Target, a general stress protein from Nitriliruptoria (possibly a single domain of it): MSDDARTLDEVLEGERIAMLVTPDQRARPMAILDHEGVRLWFLTNRGAEWVDELATPTPMTVAISDPQDATFVSLTGTARTSSDRALIGRLWSPSLEAWFDGPDDPDVVALEVEVIEGEYWDGPGTGVGRTLRGLAGALTGEGRRTMGEQGDVTT

Starting design, a 67-residue minibinder: SPPLYSYEELDEMLEGLMANIDKMPVPDLRAHLIAYQAMAQELPPEEREEFERKLREARAKVEEKAQ

Backbone model:
């Protein structure tokens, strides 16, 4: 584990599609419409069976596979929906009209995944999973070594 | 509408994942395989059957590693 570990935003740069895996072990591809800090945003139809069945918040696994860059990402966190029209408008693009009637369609909802833990495997050089930097569940360099301590542990 | 990923794209994903079988934990391998199975449902029937055959082989290798 090194200081060179990447943040979620850095790892997601250039990634367009994520597979959202629900606790029942079913998965759906969804376009990554935005990401910031520890959050990813998607748009989906509230009437879809799997969305209608989500507890809010619900545990969510996000899998990203990019063989071109030899990059694989596994994220765990929680998902929640939002009907905030300002948010949906910011996430909207005309290309989504292939799947939705428009940003004002009352059945369009935002899906926000707040990432708690994540690992990634990129490039053939390391071959070892690296923990994403800056996540609430991440023990970036120090925490795991001193489980439960509140003091500063350096070197 | 056409599938999000072509057979060739899914095959490439699966090959890449399995190249990392010794380096990725089993739960992570399973999550990605579950995702590929879901995407395979969108393929034309002949391609889906062939890809699902590859998925069964890959899943068997992952489960062997788990033991």
């Amino acid at each position: 584990m090194s200081d060179d570990a990447r943040t979620l935003d850095e790892v997601l740069e250039g990634e367009r599609i994520a597979m959202l895996v629900t606790p029942d072990q079913r998965a759906r591809p969804m376009a990554i419409l935005d990401h910031e800090g520890v959050r990813l945003w998607f748009l989906t139809n509230r009437g879809a069976e799997w969305v209608d069945e989500l507890a809010t918040p619900t545990p969510m696994t996000v899998a990203i596979s990019d063989p071109q860059d030899a990059t694989f990402v596994s994220l765990t966190g929680t998902a929640r929906t939002s009907s905030d029209r300002a948010l949906i408008g910011r996430l909207w693009s005309p290309s989504l009209e292939a799947w939705f009637d428009g940003p004002d369609d009352p059945d369009v909802v935002a899906l926000e995944v707040e990432v708690i833990e994540g690992e990634y495997w990129d490039g053939p050089g390391t071959g070892v999973g690296r923990t994403l930097r800056g996540l609430a569940g991440a023990l970036t360099g120090e925490g795991r070594r001193t489980m439960g301590e509140q003091g500063d542990v350096t070197t | 509408s056409p599938p999000l990923y072509s057979y060739e794209e899914l095959d490439e994903m699966l090959e890449g994942l399995m190249a990392n079988i010794d380096k990725m934990p089993v739960p992570d391998l399973r999550a990605h395989l579950i995702a590929y199975q879901a995407m395979a449902q969108e393929l034309p029937p002949e391609e889906r059957e062939e890809f699902e055959r590859k998925l069964r082989e890959a899943r068997a290798k992952v489960e062997e590693k788990a033991q």

The site is formed mainly by the target's strands and neighboring loops. Binder helix 2 lies across the strands, with I34, A35, A38 and M39 covering target M19 and Q25 to A27. On the same helix, H32 hydrogen bonds to target S65, S74 and the V73 backbone, Y36 to S65, and D28 to S74. Binder helix 1 runs past target P67, F72 and G127, the loop between the helices meets target W121, and the N-terminal loop rests against target I17, M19 and P29.

All structures and effects on binding described here are computed, and none has been tested by experiment. Each candidate is compared with its parent, the best design up to that point.

M39F underperforms the starting design in silico. The original methionine, on helix 2, lies against target M19, whereas the phenylalanine candidate cannot be placed on the target with confidence. Both residues are nonpolar, so the likely difficulty is shape: a broad, rigid ring may not fit where a flexible chain does.

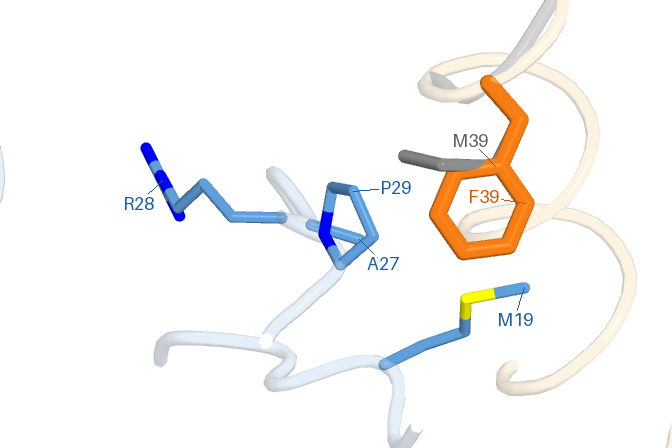
M39F, laid onto the parent's pose, is shown near target M19, A27, R28 and P29, with the old side chain gray, the new one orange and target residues blue. Here and below, any dashes link polar atoms that lie close in one sampled model; the discussion ignores those that don't recur across predictions.

M39L outperforms the parent in silico by a wide margin. Leucine retains the contact with target M19 and adds one with P29. A compact, branched hydrocarbon appears to fill this nonpolar patch better than methionine does, without the bulk of a ring. The edit is carried forward.

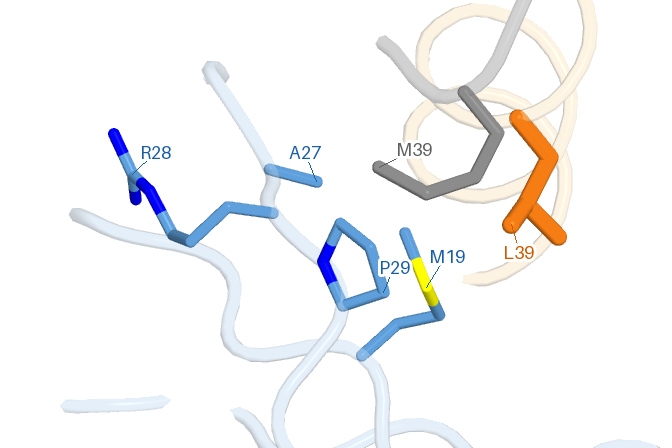
M39L is shown with target M19, A27, R28 and P29.

With D28E, the candidate underperforms badly in silico. The helix 2 aspartate hydrogen bonds to target S74 and lies against W121, close to the like charge of E119. Glutamate yields no reliable model of the complex. Its extra methylene may push the carboxylate past S74 or toward E119, so conserving charge is not sufficient here.

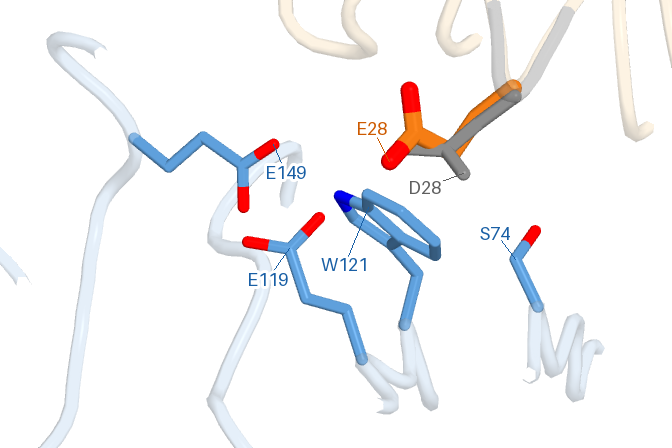
D28E is shown with target S74, E119, W121 and E149.

A31G also underperforms substantially in silico. The alanine only grazes target V21, T61 and A63, yet with glycine the binding mode becomes uncertain. Such light contacts do little to explain the result. Glycine may destabilize helix 2 immediately beside H32 and its hydrogen bonds.

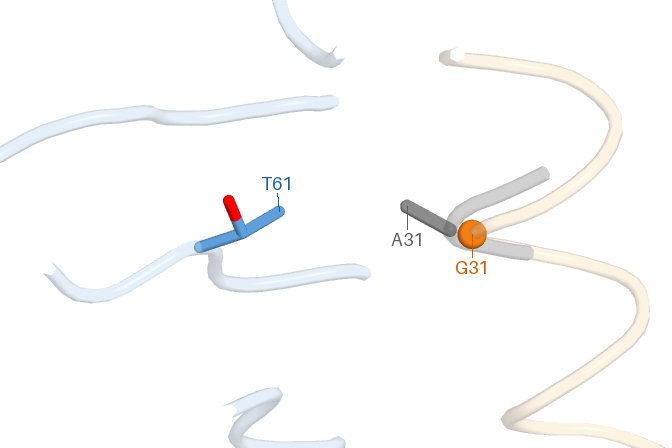
A31G is shown with target T61.

The Y5F candidate underperforms in silico. In the current parent, this N-terminal loop tyrosine rests against target P67, which phenylalanine only brushes. The edit removes just a hydroxyl, and no hydrogen bond to the target is seen for that group, so the loss may reflect looser seating of the ring.

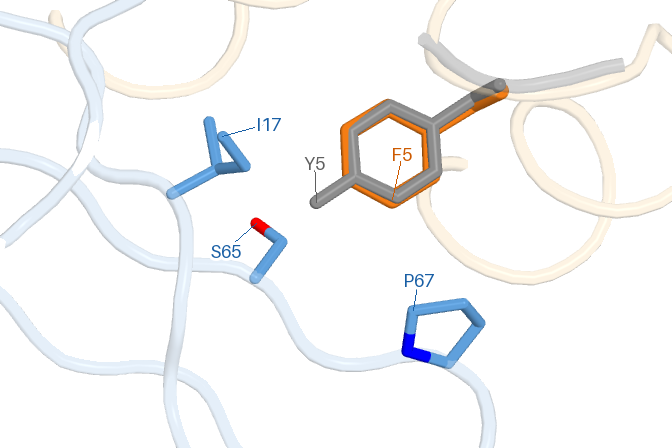
Y5F is shown with target I17, S65 and P67.

G16L underperforms the parent in silico. Glycine on helix 1 makes only marginal contact with target F72, while leucine sits against both A70 and F72. Elsewhere, binder E12 gains contact with target P67 and binder K23 gains a backbone hydrogen bond with target W121, but binder Y5 and E9 both lose P67. The added bulk seems to shift the binder, at a cost that the new contacts do not repay.

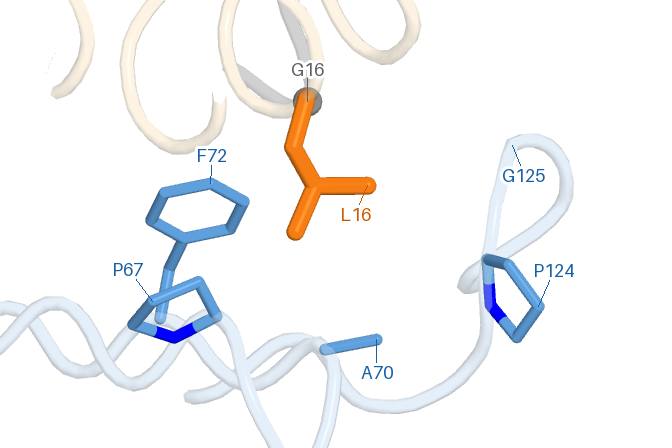
G16L is shown with target P67, A70, F72, P124 and G125.

For L39K, the result is severe underperformance in silico. The leucine covers target M19 and P29, and lysine leaves the binder without a well-defined placement. Neither of those target side chains can compensate a charge, so partly burying an amino group against them is probably costly.

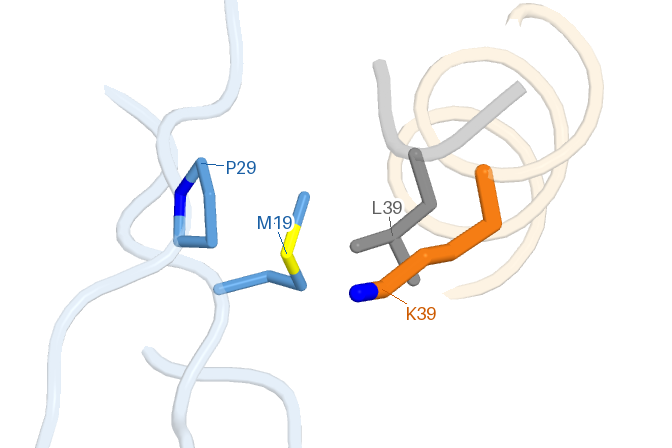
L39K is shown with target M19 and P29.

I34M underperforms by a large margin in silico. Isoleucine on helix 2 nestles against target V21, Q25 and R26, but the methionine candidate has no dependable docked structure. Since hydrophobicity is broadly conserved, the fit may rely on isoleucine's short, branched shape.

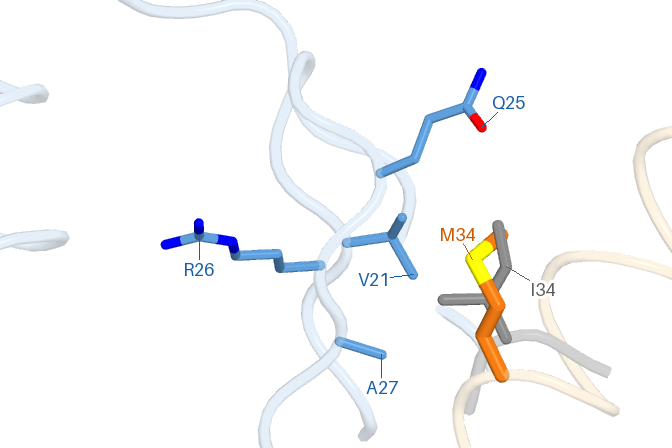
I34M is shown with target V21, Q25, R26 and A27.

L39E heavily underperforms the parent in silico. Replacing the leucine over target M19 and P29 with glutamate again leaves the complex poorly defined. Both charges fare badly at this position, which suggests that the patch needs a nonpolar partner, and the phenylalanine result adds a limit on size or shape.

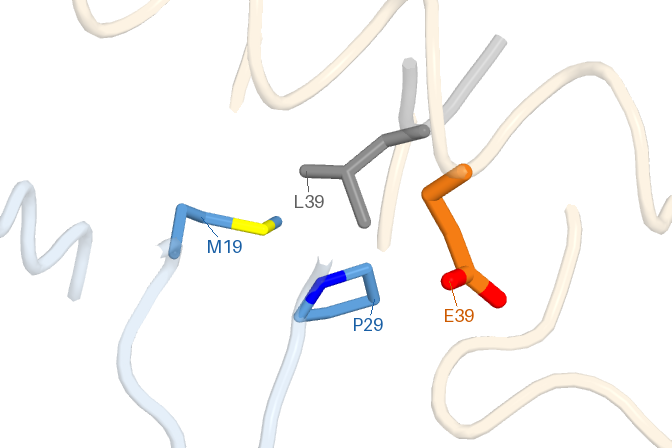
L39E is shown with target M19 and P29.

The edit E9M leads to strong underperformance in silico. The helix 1 glutamate leans on target P67, and no trustworthy pose emerges with methionine. That contact does not explain the result, because methionine could also lie against a proline. The charge may instead matter to the binder's own structure near the start of the helix.

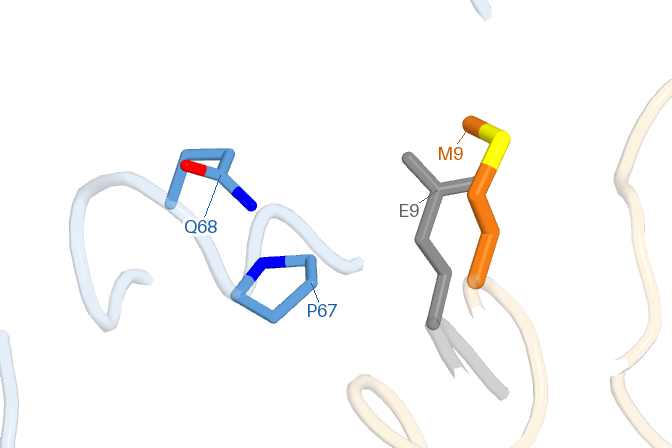
E9M is shown with target P67 and Q68.

N20F far outperforms the parent in silico. Asparagine on helix 1 only skims target F72 and G127. Phenylalanine fits against F72 and W121 and along the loop residues G125, T126 and G127. The ring probably fills an underused hollow, with aromatic neighbors on one side and a glycine-rich backbone that allows close approach on the other. This candidate, M39L/N20F, becomes the parent.

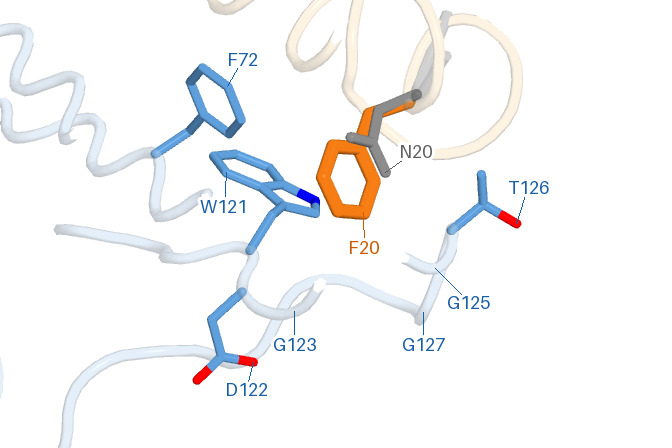
N20F is shown with target F72, W121, D122, G123, G125, T126 and G127.

E12Q performs about as well as the parent in silico. Glutamate and glutamine at this helix 1 position both make only glancing contact with target P67, and the charge appears to contribute little. The parent keeps E12.

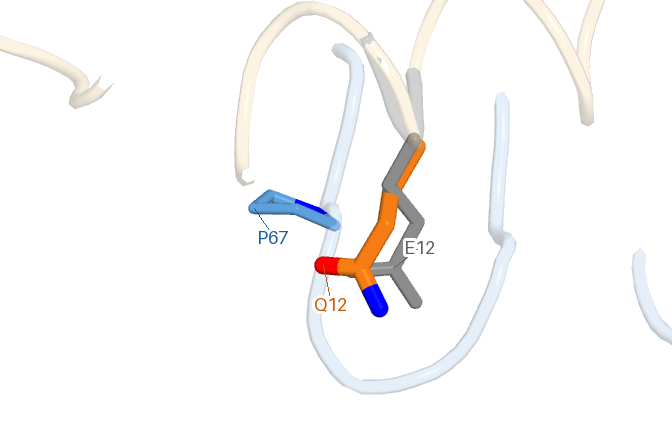
E12Q is shown with target P67.

With H32W, the design underperforms sharply in silico. The histidine lies against target A63 and F72 while hydrogen bonding to S65, S74 and the V73 backbone. The tryptophan candidate cannot be docked with confidence. Indole is larger than imidazole and has no acceptor nitrogen, so it is unlikely to fit the same space or reproduce this polar network.

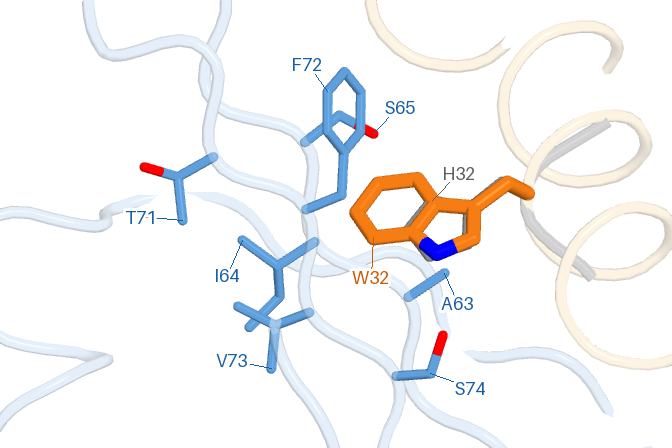
H32W, laid onto the parent's pose, is shown with target A63, I64, S65, T71, F72, V73 and S74.

A19G is roughly level with the parent in silico. The helix 1 alanine has no persistent target contact in this parent, and glycine merely brushes target G125. Unlike the same substitution at binder position 31, losing this peripheral methyl group has little apparent effect. The edit is not adopted.

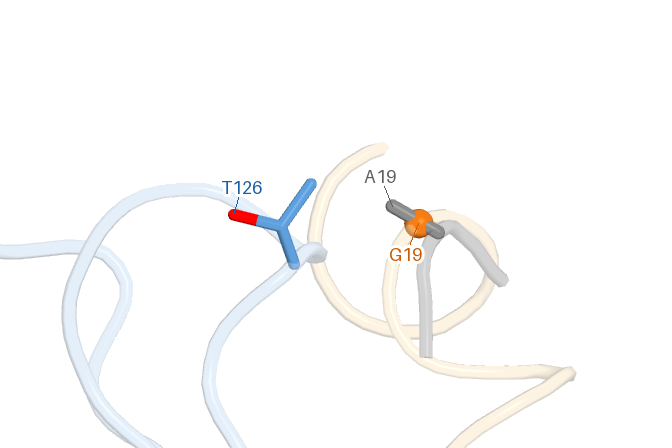
A19G is shown with target T126.

F20T underperforms greatly in silico. Threonine keeps the contact with target F72 but gives up those that phenylalanine makes with W121 and G125 to G127. A short, β-branched side chain apparently cannot span the hollow, and it is also less favorable in a helix.

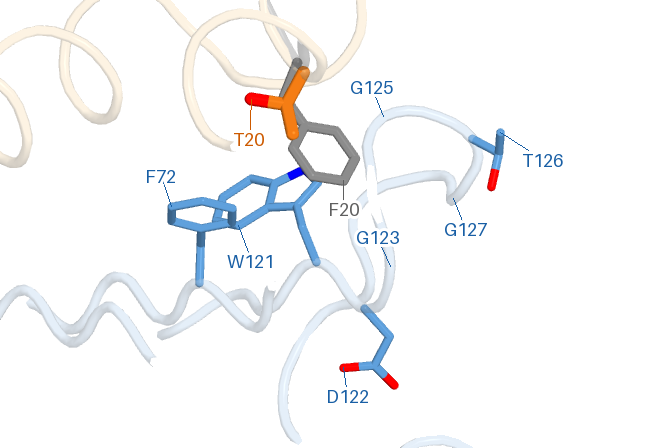
F20T is shown with target F72, W121, D122, G123, G125, T126 and G127.

K23D outperforms the parent in silico. Lysine, near the end of helix 1, lies along target T126, G127 and V128. Aspartate keeps the V128 contact and forms hydrogen bonds to W121 and the G129 backbone. A short carboxylate is well suited to accepting bonds from indole and backbone NH groups, which may explain the gain. It comes even though binder D28 loses its hydrogen bond to target S74 and its contact with W121. The edit joins M39L/N20F in the new parent.

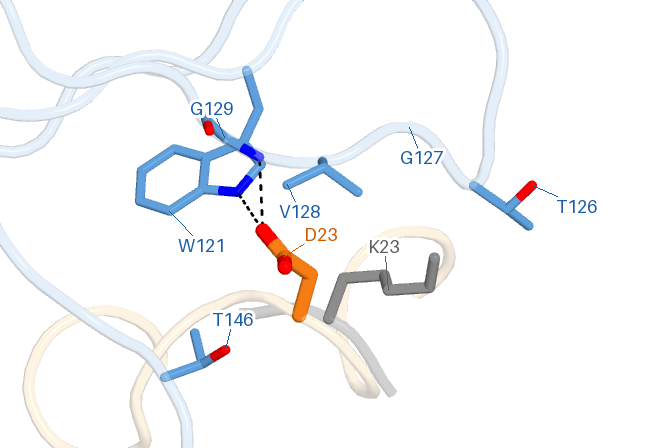
K23D is shown with target W121, T126, G127, V128, G129 and T146.

The M13Q candidate underperforms by a wide margin in silico. Methionine on helix 1 sits against target S65 and P67. Glutamine retains P67 and hydrogen bonds to S65, and binder D28 regains contact with target W121. The new bond evidently does not compensate, perhaps because an amide is costly to bury beside a serine that already has binder H32 and Y36 as partners.

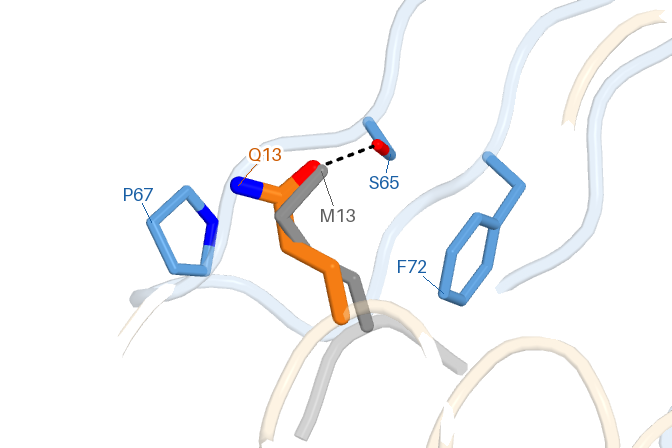
M13Q is shown with target S65, P67 and F72.

M24T results in pronounced underperformance in silico. Methionine in the loop between the helices lies against target W121. Threonine maintains that contact and adds a hydrogen bond to W121, but binder D23 loses its bonds to both W121 and the G129 backbone. The hydroxyl may compete with the aspartate or reshape the loop, and it offers the indole less nonpolar surface.

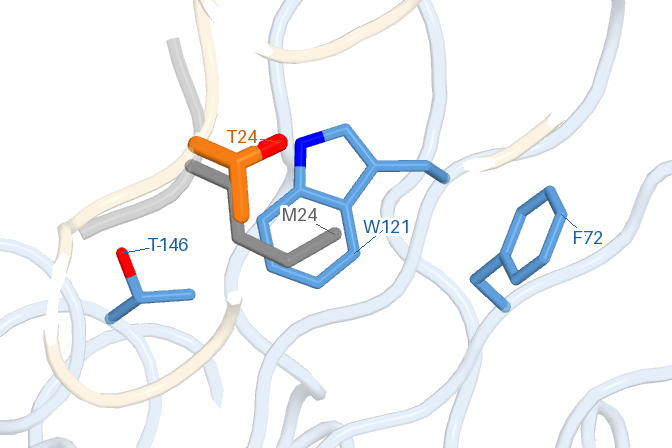
M24T is shown with target F72, W121 and T146.

F20N, which restores the starting residue, underperforms the parent in silico. Phenylalanine here contacts target F72, W121, G125 and G127, whereas asparagine reaches only W121. Together with the threonine result, this suggests that small polar residues leave the hollow underfilled, and that the ring remains useful with D23 present.

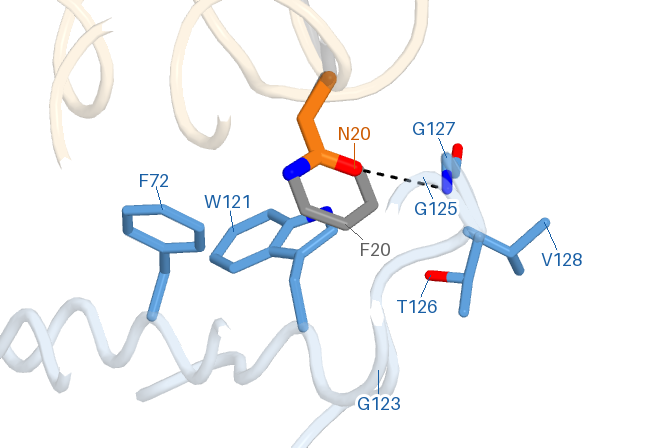
F20N is shown with target F72, W121, G123, G125, T126, G127 and V128.

The best design overall is M39L/N20F/K23D, which far outperforms the starting design in silico and has a confidently predicted interface.

Its sequence is: SPPLYSYEELDEMLEGLMAFIDDMPVPDLRAHLIAYQALAQELPPEEREEFERKLREARAKVEEKAQ

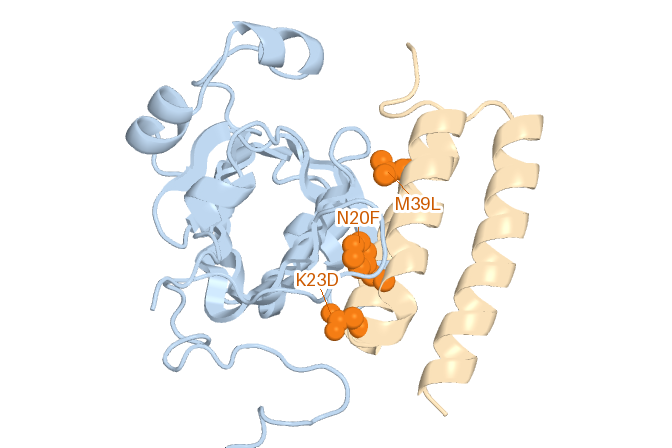
The whole final complex is shown with the target pale blue, the binder pale orange and the side chains that differ from the start as orange spheres.

For this target, the predictions favor a binder with two well-fitted nonpolar anchors: leucine at position 39 over target M19 and P29, and phenylalanine at position 20 among target F72, W121 and the glycine-rich loop. Beside that ring, they favor aspartate at position 23, hydrogen bonded to target W121 and the G129 backbone, with binder M24 against the same tryptophan. On the strands, binder H32 and Y36 supply the modeled hydrogen bonds around target S65, although Y36 was never varied. Position 28 favors aspartate over glutamate, and in the final model D28 forms a salt bridge with target R144 while remaining near E119. Binder A31 and I34 on helix 2, and Y5, E9 and M13 around target P67, are each preferred to the one alternative tried.

The predictions disfavor a charge or an aromatic ring at binder position 39, small polar residues at 20, bulky replacements at 16 and 32, and glycine at 31. They also disfavor trading the methionines at 13 and 24 for polar residues, even when a new hydrogen bond results. Positions 12 and 19 tolerate the modest changes tried. Added contacts are expected to help binding most where they suit the local shape and chemistry and preserve the anchoring interactions nearby.